Scientist: The target is a lipocalin family protein from Porphyromonas, with this sequence: MVGQWIQTWSTNDYEIGKDEWKPTPEKAKYSYIFRADGNWKVTVEVEGIGSSRSSGTYQFDGKKLTIVNGGTVGIKGTFEVEPLWDNDNELLEIKLKGIDSKIGYIFLKL

The starting binder is a nanobody: DVQLVESGGGLVQPGGSLRLSCAASGFTSSILYHSWFRQAPGKEREFIGAIAVKNGNLYYAVSEKGRFTISRDNSKNTLYLQMNSLRPEDTAVYYCAARLLIKDGGIIEWRYYWGQGTLVTVSS

Backbone model:
């Protein structure tokens, strides 16, 4: 999890064989930083409106990501993490699948 | 520089089919996601679906599932949208889009490029 990520896709209902994904809006950018010390932050920039930030702590055991969010924007809760690799181009995508919710995200590592 | 050119729009009867094309040219960086959107009169632009160019993964919006199929010919750098069982509510301008990650001088830009659109009219 350590590194910088951009949220590229989200869904409110990823179960039941329906991959109902939507792209991050064109004028929005969700940038995440996860640090080795267990802290994380998100910056949400919306063109023409401004920016918002949240931070908190996380735990990651290689399969399960637990997010404590001290603010009002960004992800929160517990997720199953599924890698979506692209070996040829060194691009790394991960899918976050909410355990207590049906909310899913795809993050692209920078 | 970069261009996205849609084609294949027109007038079609309800229940009919159309195949839209989007030729991409002039891109020096690899396209990450090649996408279709549409905008009906008086409505906001809505996402139809996308393909992740490098791995072929498909992403669809719910409302179009089962009737619309996205495919891409990588040798021609061309995205396709096959639309079947068309309904009057499918009447819209259909837009092709490409999303790239641009890294320049330590700055990372996450950018859309848009085509001009092609009109699809579904009417009896």
């Amino acid at each position: 999890m350590v590194g910088q990520w951009i949220q590229t896709w989200s869904t409110n209902d990823y179960e039941i064989g329906k991959d109902e994904w939507k792209p991050t809006p064109e004028k929005a950018k969700y940038s995440y930083i996860f640090r080795a010390d267990g802290n994380w932050k998100v910056t949400v920039e919306v063109e023409g409106i401004g920016s918002s930030r949240s931070s908190g702590t996380y735990q990651f055991d290689g399969k399960k990501l637990t997010i404590v969010n001290g603010g009002t924007v960004g992800i929160k809760g517990t997720f199953e993490v599924e890698p979506l690799w692209d070996n040829d181009n060194e691009l790394l995508e991960i899918k976050l699948k909410g355990i207590d919710s049906k909310i899913g995200y795809i993050f692209l590592k920078l | 520089d970069v261009q996205l050119v849609e084609s294949g729009g027109g007038l079609v009867q309800p229940g009919g089919s159309l195949r839209l094309s989007c030729a991409a040219s002039g891109f020096t960086s690899s396209i990450l996601y090649h996408s279709w959107f549409r905008q009906a009169p008086g409505k906001e632009r809505e996402f139809i679906g996308a393909i992740a160019v490098k791995n072929g993964n498909l992403y669809y919006a719910v409302s179009e599932k089962g009737r619309f199929t996205i495919s891409r010919d990588n040798s021609k750098n061309t995205l396709y949208l096959q639309m079947n069982s068309l309904r009057p509510e499918d009447t819209a301008v259909y837009y092709c889009a490409a999303r790239l990650l641009i890294k320049d001088g330590g700055i990372i830009e996450w950018r859309y490029y848009w085509g001009q659109g092609t009109l699809v009219t579904v009417s009896s």

Where does it sit?

Colleague: All the structures and binding outcomes here are computed predictions rather than measurements. Numbering runs sequentially along each chain, not by an antibody scheme. The nanobody covers target strands bearing Ile6, Thr8, Trp9, Glu93 and Leu108, and loops bearing Trp21, Glu26, Asn87 and Leu110. Its framework takes part alongside all three CDRs.

Scientist: What does Y112T do in CDR3?

Colleague: It ranks lower than the start, which remains the working design. Binder Tyr112 rests against target Glu26, and with threonine the complex cannot be placed reliably. A short side chain probably covers too little of that loop.

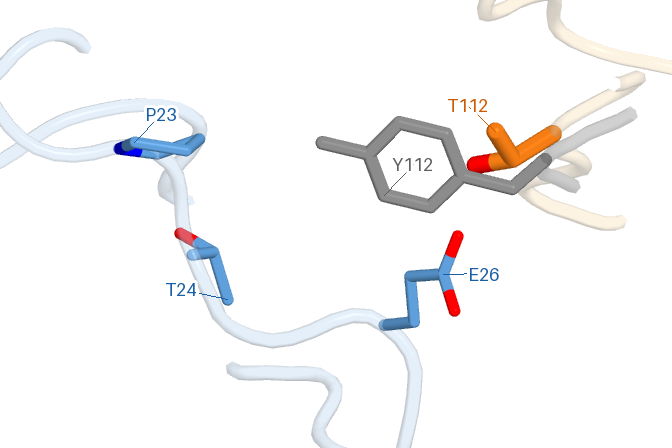
Y112T, with the old side chain gray, the new one orange, and target Pro23, Thr24 and Glu26 blue. Only one of the repeated predictions is pictured each time, with dashes for its possible hydrogen bonds; only those that persist from model to model count as bonds in the text.

Scientist: And A52N/Y112W?

Colleague: Predicted affinity increases, so this becomes the working design. In CDR2, Ala52 has no consistent partner, whereas Asn52 hydrogen-bonds to target Glu93. Binder Trp112 keeps the packing against target Glu26. Binder Tyr33 and Lys54 gain hydrogen bonds to target Trp9 and Asn87 respectively, while binder Arg99 loses its bond to the target's Thr24 backbone. Neither edit can be credited alone.

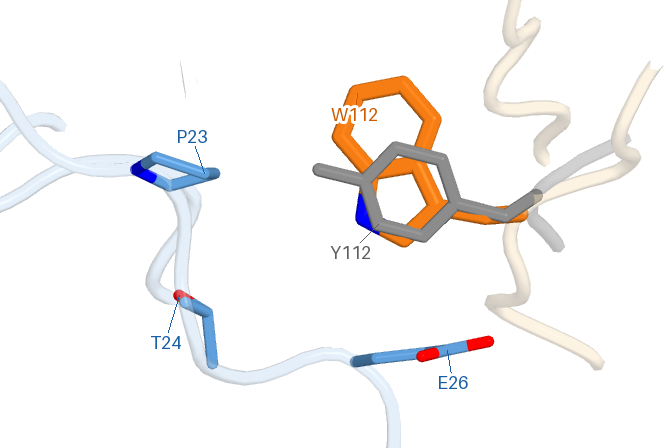
Y112W beside target Pro23, Thr24 and Glu26.

Scientist: How does W112K fare?

Colleague: It ranks far lower and is dropped. Tryptophan lies against target Glu26, but the lysine candidate has no dependable binding mode. That suggests a broad ring matters more here than an opposite charge.

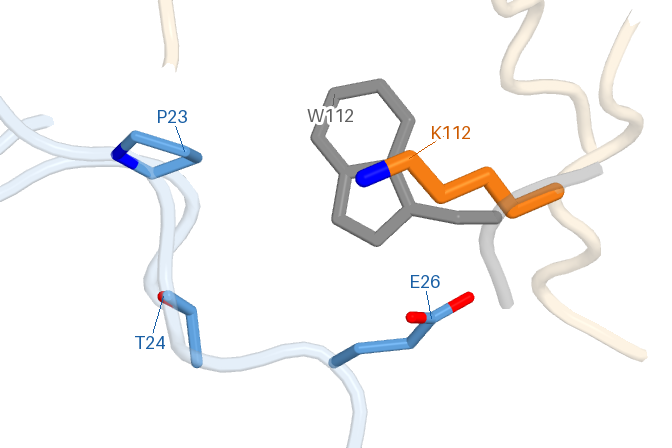
W112K beside target Pro23, Thr24 and Glu26.

Scientist: What about L32I, in CDR1?

Colleague: This candidate ranks higher and is carried forward. Both side chains touch target Leu108, and binder Asn55 now meets target Leu92. Isoleucine branches closer to the backbone and may fit this hydrophobic spot better.

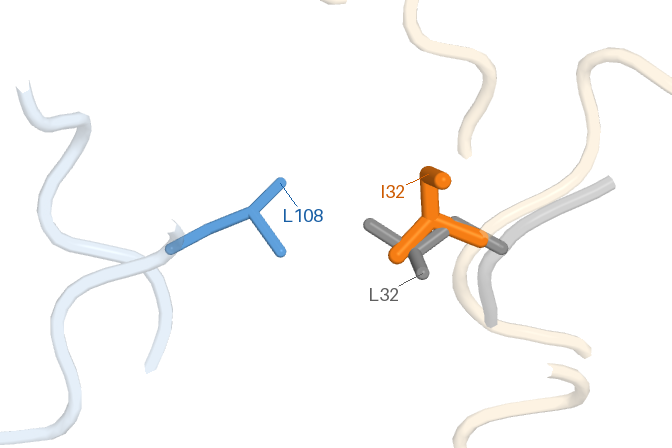
L32I next to target Leu108.

Scientist: What happens with N52R?

Colleague: Predicted affinity decreases, so Asn52 stays. Arginine replaces the hydrogen bond to target Glu93 with a salt bridge and touches target Leu92. Binder Lys54 also gains a salt bridge, to target Asp86, but loses its backbone hydrogen bonds to target Asn87. The longer side chain may displace CDR2, outweighing the new charge pairs.

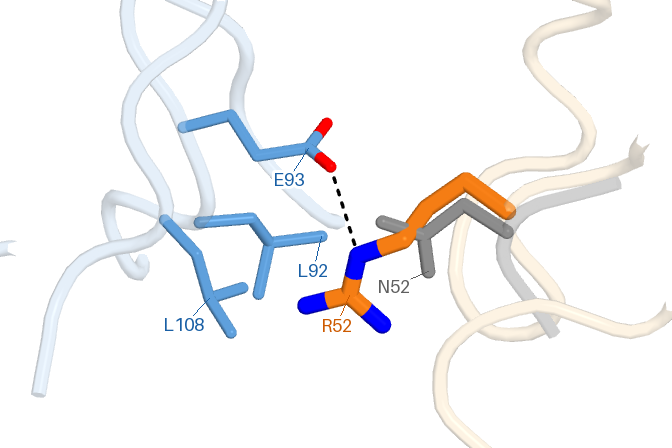
N52R among target Leu92, Glu93 and Leu108.

Scientist: And I32F/W110Y together?

Colleague: The pair ranks lower and is not kept. Binder Phe32 still touches target Leu108. In CDR3, Tyr110 retains tryptophan's contacts with target Ile6 and Lys29, loses those with Thr8 and Leu108, and hydrogen-bonds to the Gln7 backbone. Binder Lys54 loses its backbone pairing with target Asn87. This candidate cannot tell us which edit is responsible.

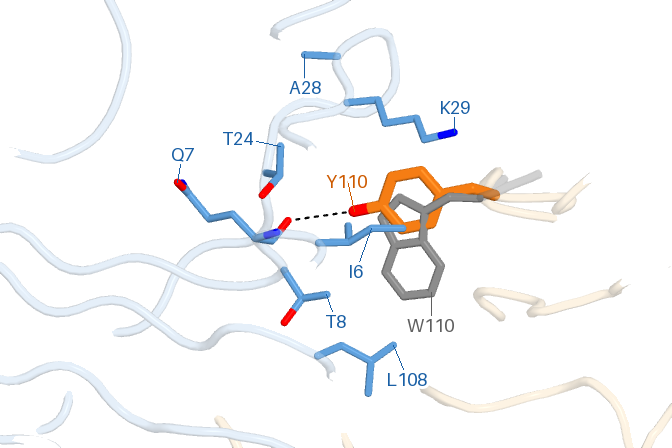
W110Y with target Ile6, Gln7, Thr8, Lys29 and Leu108.

Scientist: How about R99F, in CDR3?

Colleague: Predicted affinity increases, and the edit joins the working design. Arginine hydrogen-bonds to target Thr24, whereas phenylalanine lies across target Ile6 and Thr8. Its neighbours adjust: binder Trp112 reaches target Trp9, while binder Trp110 leaves target Thr8 and Leu108 and takes over from binder Ile108 in hydrogen-bonding to target Lys29. Covering the strand's nonpolar surface seems worth more than the polar contact it replaces.

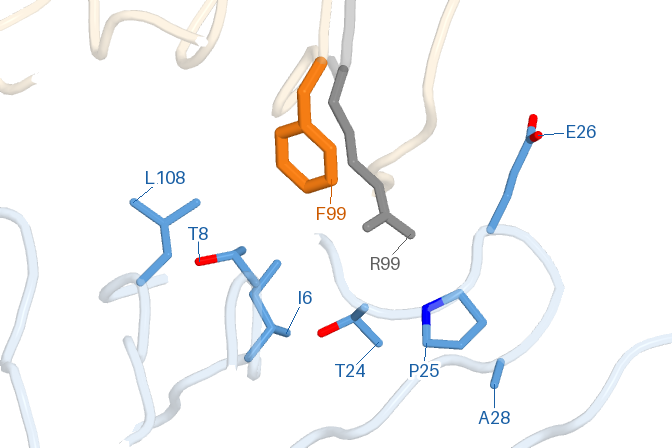
R99F near target Ile6, Thr8 and Thr24.

Scientist: What does W110Y do alone?

Colleague: The ranking is essentially unchanged, and Trp110 stays. Tyrosine keeps the packing against target Ile6 and Lys29, loses the backbone hydrogen bond to Lys29, and hydrogen-bonds to Ser31 instead of packing there. Either ring appears adequate.

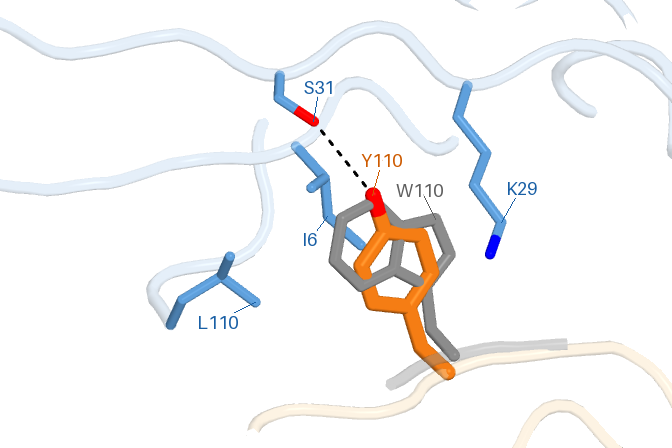
W110Y with target Ile6, Lys29, Ser31 and Leu110.

Scientist: And I32E?

Colleague: Predicted affinity decreases sharply, so Ile32 remains. Glutamate still reaches target Leu108, but binder Lys54 loses its hold on target Asn87 and Leu92. Stripping water from a carboxylate to set it against leucine is probably costly.

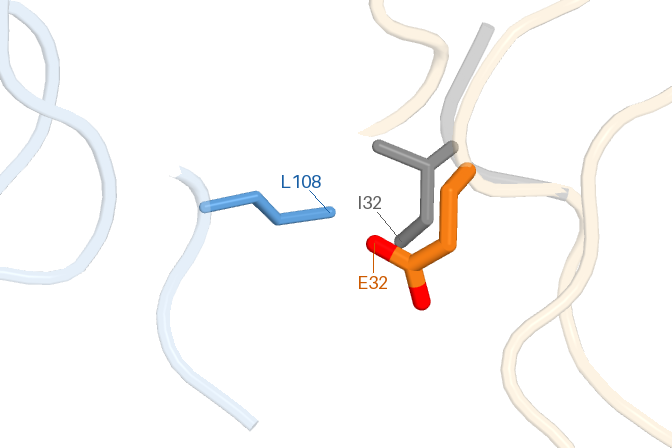
I32E next to target Leu108.

Scientist: Where does N52L rank?

Colleague: Far lower, and it is set aside. Leucine cannot make asparagine's hydrogen bond to target Glu93 and only grazes that residue and Trp85. Binder Ile32 and Tyr33 also lose packing against target Leu108 and Glu93 respectively. The position seems to suit a compact hydrogen-bond donor.

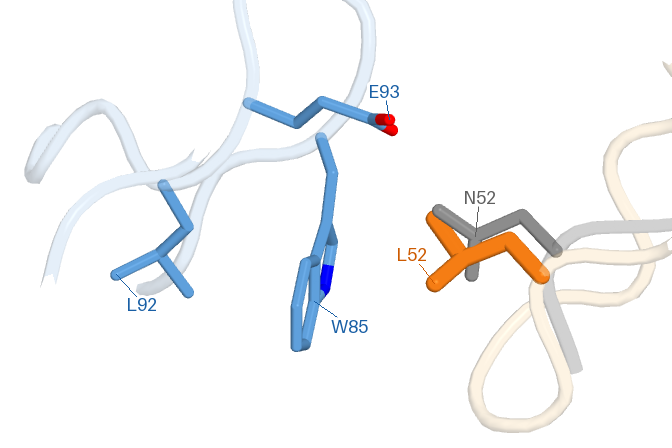
N52L among target Trp85, Leu92 and Glu93.

Scientist: What about N57D/K103F, spanning CDR2 and CDR3?

Colleague: It ranks lower, and neither edit is kept. Binder Asn57 only brushes target Leu84 and Glu93, and aspartate puts a negative charge near that glutamate. Binder Lys103 leans on target Leu110, whereas phenylalanine finds no lasting partner. Repulsion, lost packing or both could be responsible.

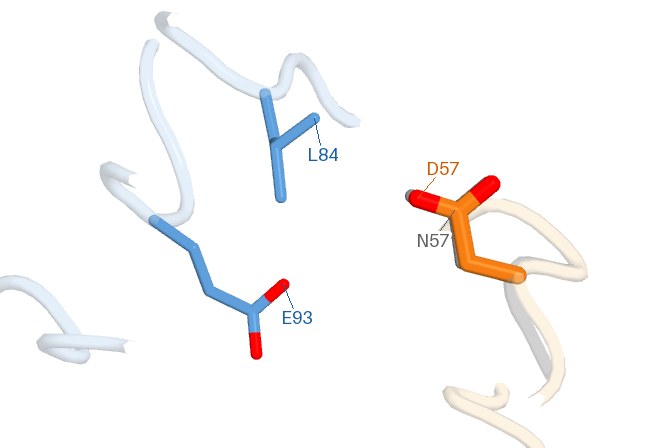
N57D near target Leu84 and Glu93.

Scientist: And Y33Q/W112N?

Colleague: Predicted affinity decreases greatly, leaving the working design unchanged. In CDR1, Tyr33 both packs against and hydrogen-bonds to target Thr8, Trp9 and Glu93, while binder Trp112 spans target Trp9 and Glu26. Without the two rings, no trustworthy arrangement emerges, and their separate contributions cannot be read.

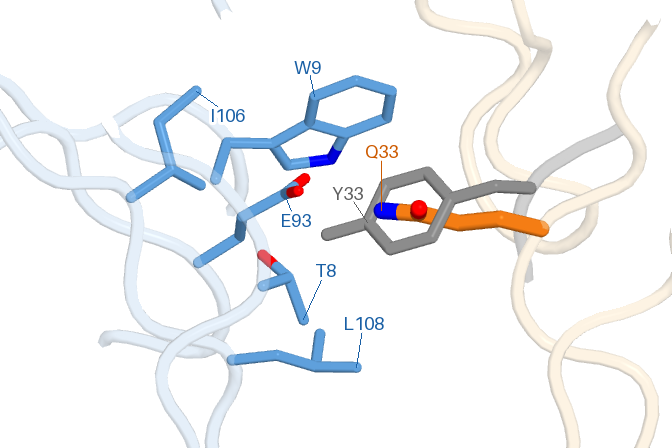
Y33Q with target Thr8, Trp9 and Glu93.

Scientist: How does L101K compare?

Colleague: It ranks much lower, so Leu101 stays. This CDR3 leucine sits against target Leu110, but lysine makes no stable contact. Binder Lys103 and Ile108 come away from that same target residue, suggesting that Leu101 anchors a small hydrophobic cluster.

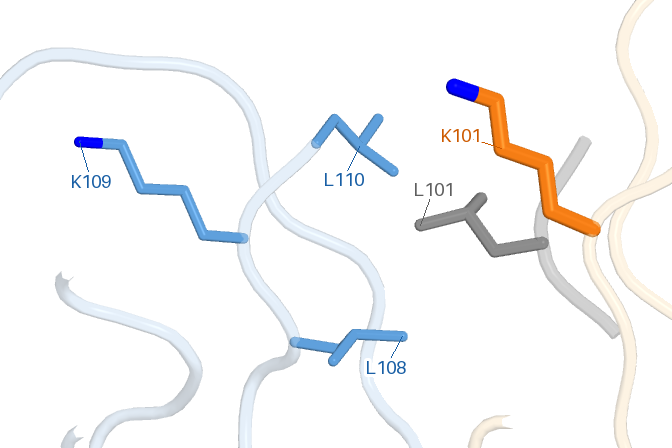
L101K beside target Leu108, Lys109 and Leu110.

Scientist: What comes of Y33L/K54Q?

Colleague: This candidate ranks far lower and is dropped. Its placement is too uncertain to describe new contacts. Leucine lacks the ring and hydroxyl that binder Tyr33 offers the target's Thr8, Trp9 and Glu93 patch. Binder Lys54 bonds to target Asn87 through its backbone, which glutamine could in principle preserve, but it also touches target Leu92, so either edit may contribute.

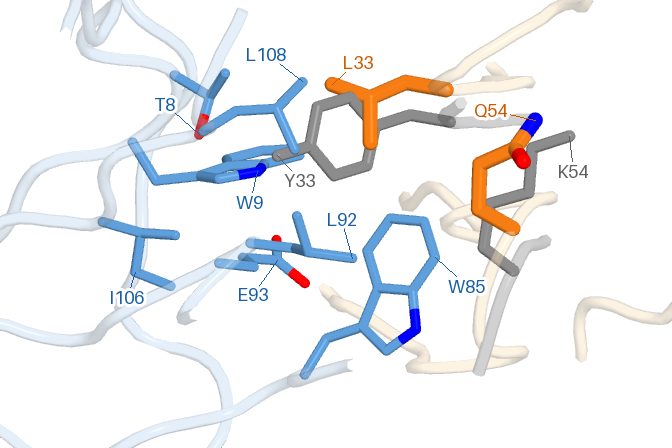
Y33L/K54Q with target Thr8, Trp9, Leu92 and Glu93.

Scientist: And A50I, in CDR2?

Colleague: There is a large decrease in predicted affinity, and alanine is retained. Both residues touch target Trp9. With isoleucine, however, binder Tyr33 stops packing against target Glu93, and binder Lys54 shifts from target Leu92 toward Asp86 and Leu91. The extra bulk probably pushes its neighbours out of position.

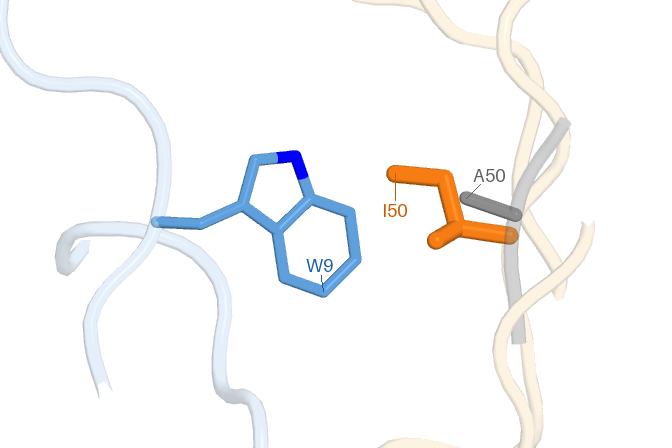
A50I against target Trp9.

Scientist: What does N57D do by itself?

Colleague: It ranks lower, so Asn57 remains. Aspartate keeps a glancing contact with target Leu84 but no longer brushes Glu93, and binder Lys54 and Asn55 both leave target Leu92. Even a peripheral residue may unsettle CDR2 by bringing negative charge toward an acidic patch.

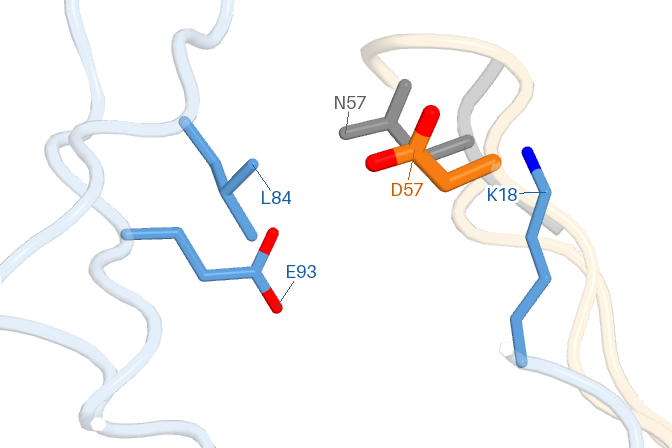
N57D with target Lys18, Leu84 and Glu93.

Scientist: And I32F alone?

Colleague: Predicted affinity decreases, and the working design keeps isoleucine. Phenylalanine extends beyond target Leu108 to Leu92 and Glu93, yet binder Lys54 loses its backbone hydrogen bonds to target Asn87. The ring touches more of the target but may crowd the adjacent CDR2.

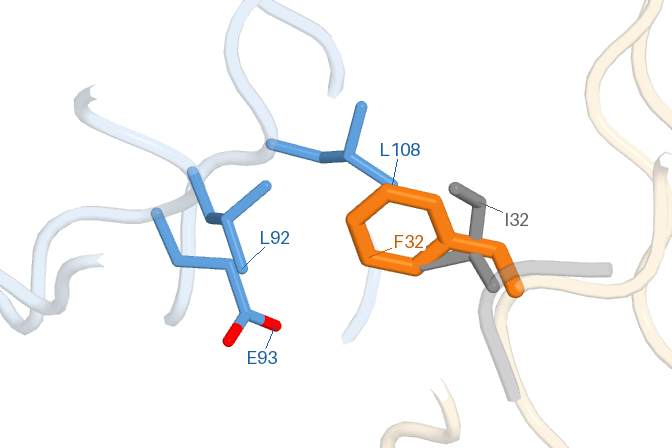
I32F among target Leu92, Glu93 and Leu108.

Scientist: How does Y59A turn out?

Colleague: It ranks lower and is not adopted. In CDR2, Tyr59 nestles against target Trp9, Trp21 and Ile106 and hydrogen-bonds to Glu93, none of which alanine sustains. Other CDR2 residues pick up contacts with target Leu84 and Trp85, apparently without making up the loss.

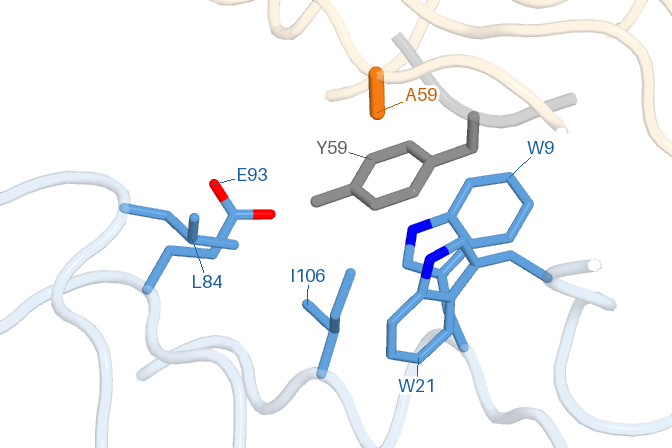
Y59A with target Trp9, Trp21, Glu93 and Ile106.

Scientist: What about Y33G/W110F?

Colleague: It ranks far lower and is discarded, with no reliably modelled complex. Glycine removes the side chain that engages target Thr8, Trp9 and Glu93, while phenylalanine shrinks the ring facing target Ile6, Lys29 and Ser31. Since binder position 110 tolerates tyrosine, losing Tyr33 is a plausible cause, but neither edit is isolated.

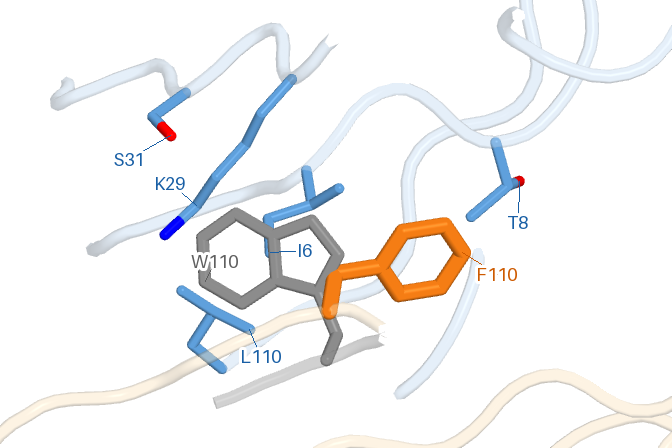
W110F with target Ile6, Lys29 and Ser31.

Scientist: Which candidate ranks highest overall?

Colleague: The one carrying L32I/A52N/R99F/Y112W, which ranks far higher than the start and has a confidently predicted interface. Its sequence is: DVQLVESGGGLVQPGGSLRLSCAASGFTSSIIYHSWFRQAPGKEREFIGAINVKNGNLYYAVSEKGRFTISRDNSKNTLYLQMNSLRPEDTAVYYCAAFLLIKDGGIIEWRWYWGQGTLVTVSS

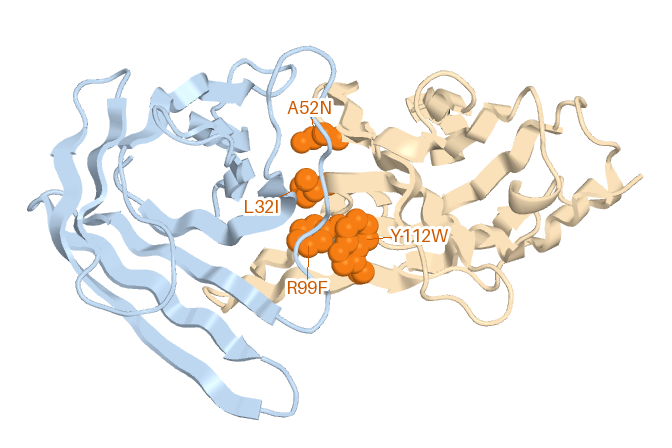
The whole final complex, with the target pale blue, the binder pale orange and the side chains changed by L32I/A52N/R99F/Y112W as orange spheres.

Scientist: So what does this target want from a binder?

Colleague: The predictions favor aromatic cover over its strands. Binder Tyr33 and Tyr59 pack around target Trp9 and hydrogen-bond to Glu93, although Tyr33 is only ever changed alongside another residue. Binder Phe99 covers target Ile6 and Thr8, and a large ring at binder position 112 meets target Trp9 and Glu26. At binder position 110, tryptophan and tyrosine serve about equally.

Around those rings, they favor closely fitted binder side chains: isoleucine at 32 against target Leu108, a small alanine at 50 against target Trp9, asparagine at 52 for target Glu93, and leucine at 101 against target Leu110. Many lower-ranked candidates lose backbone bonding between binder Lys54 and target Asn87, so that geometry looks worth preserving.

They disfavor stripping away the central rings, putting charge at the binder's hydrophobic positions 32 and 101, placing an acid at 57, or adding bulk at 32, 50 or 52, even when it brings extra contacts.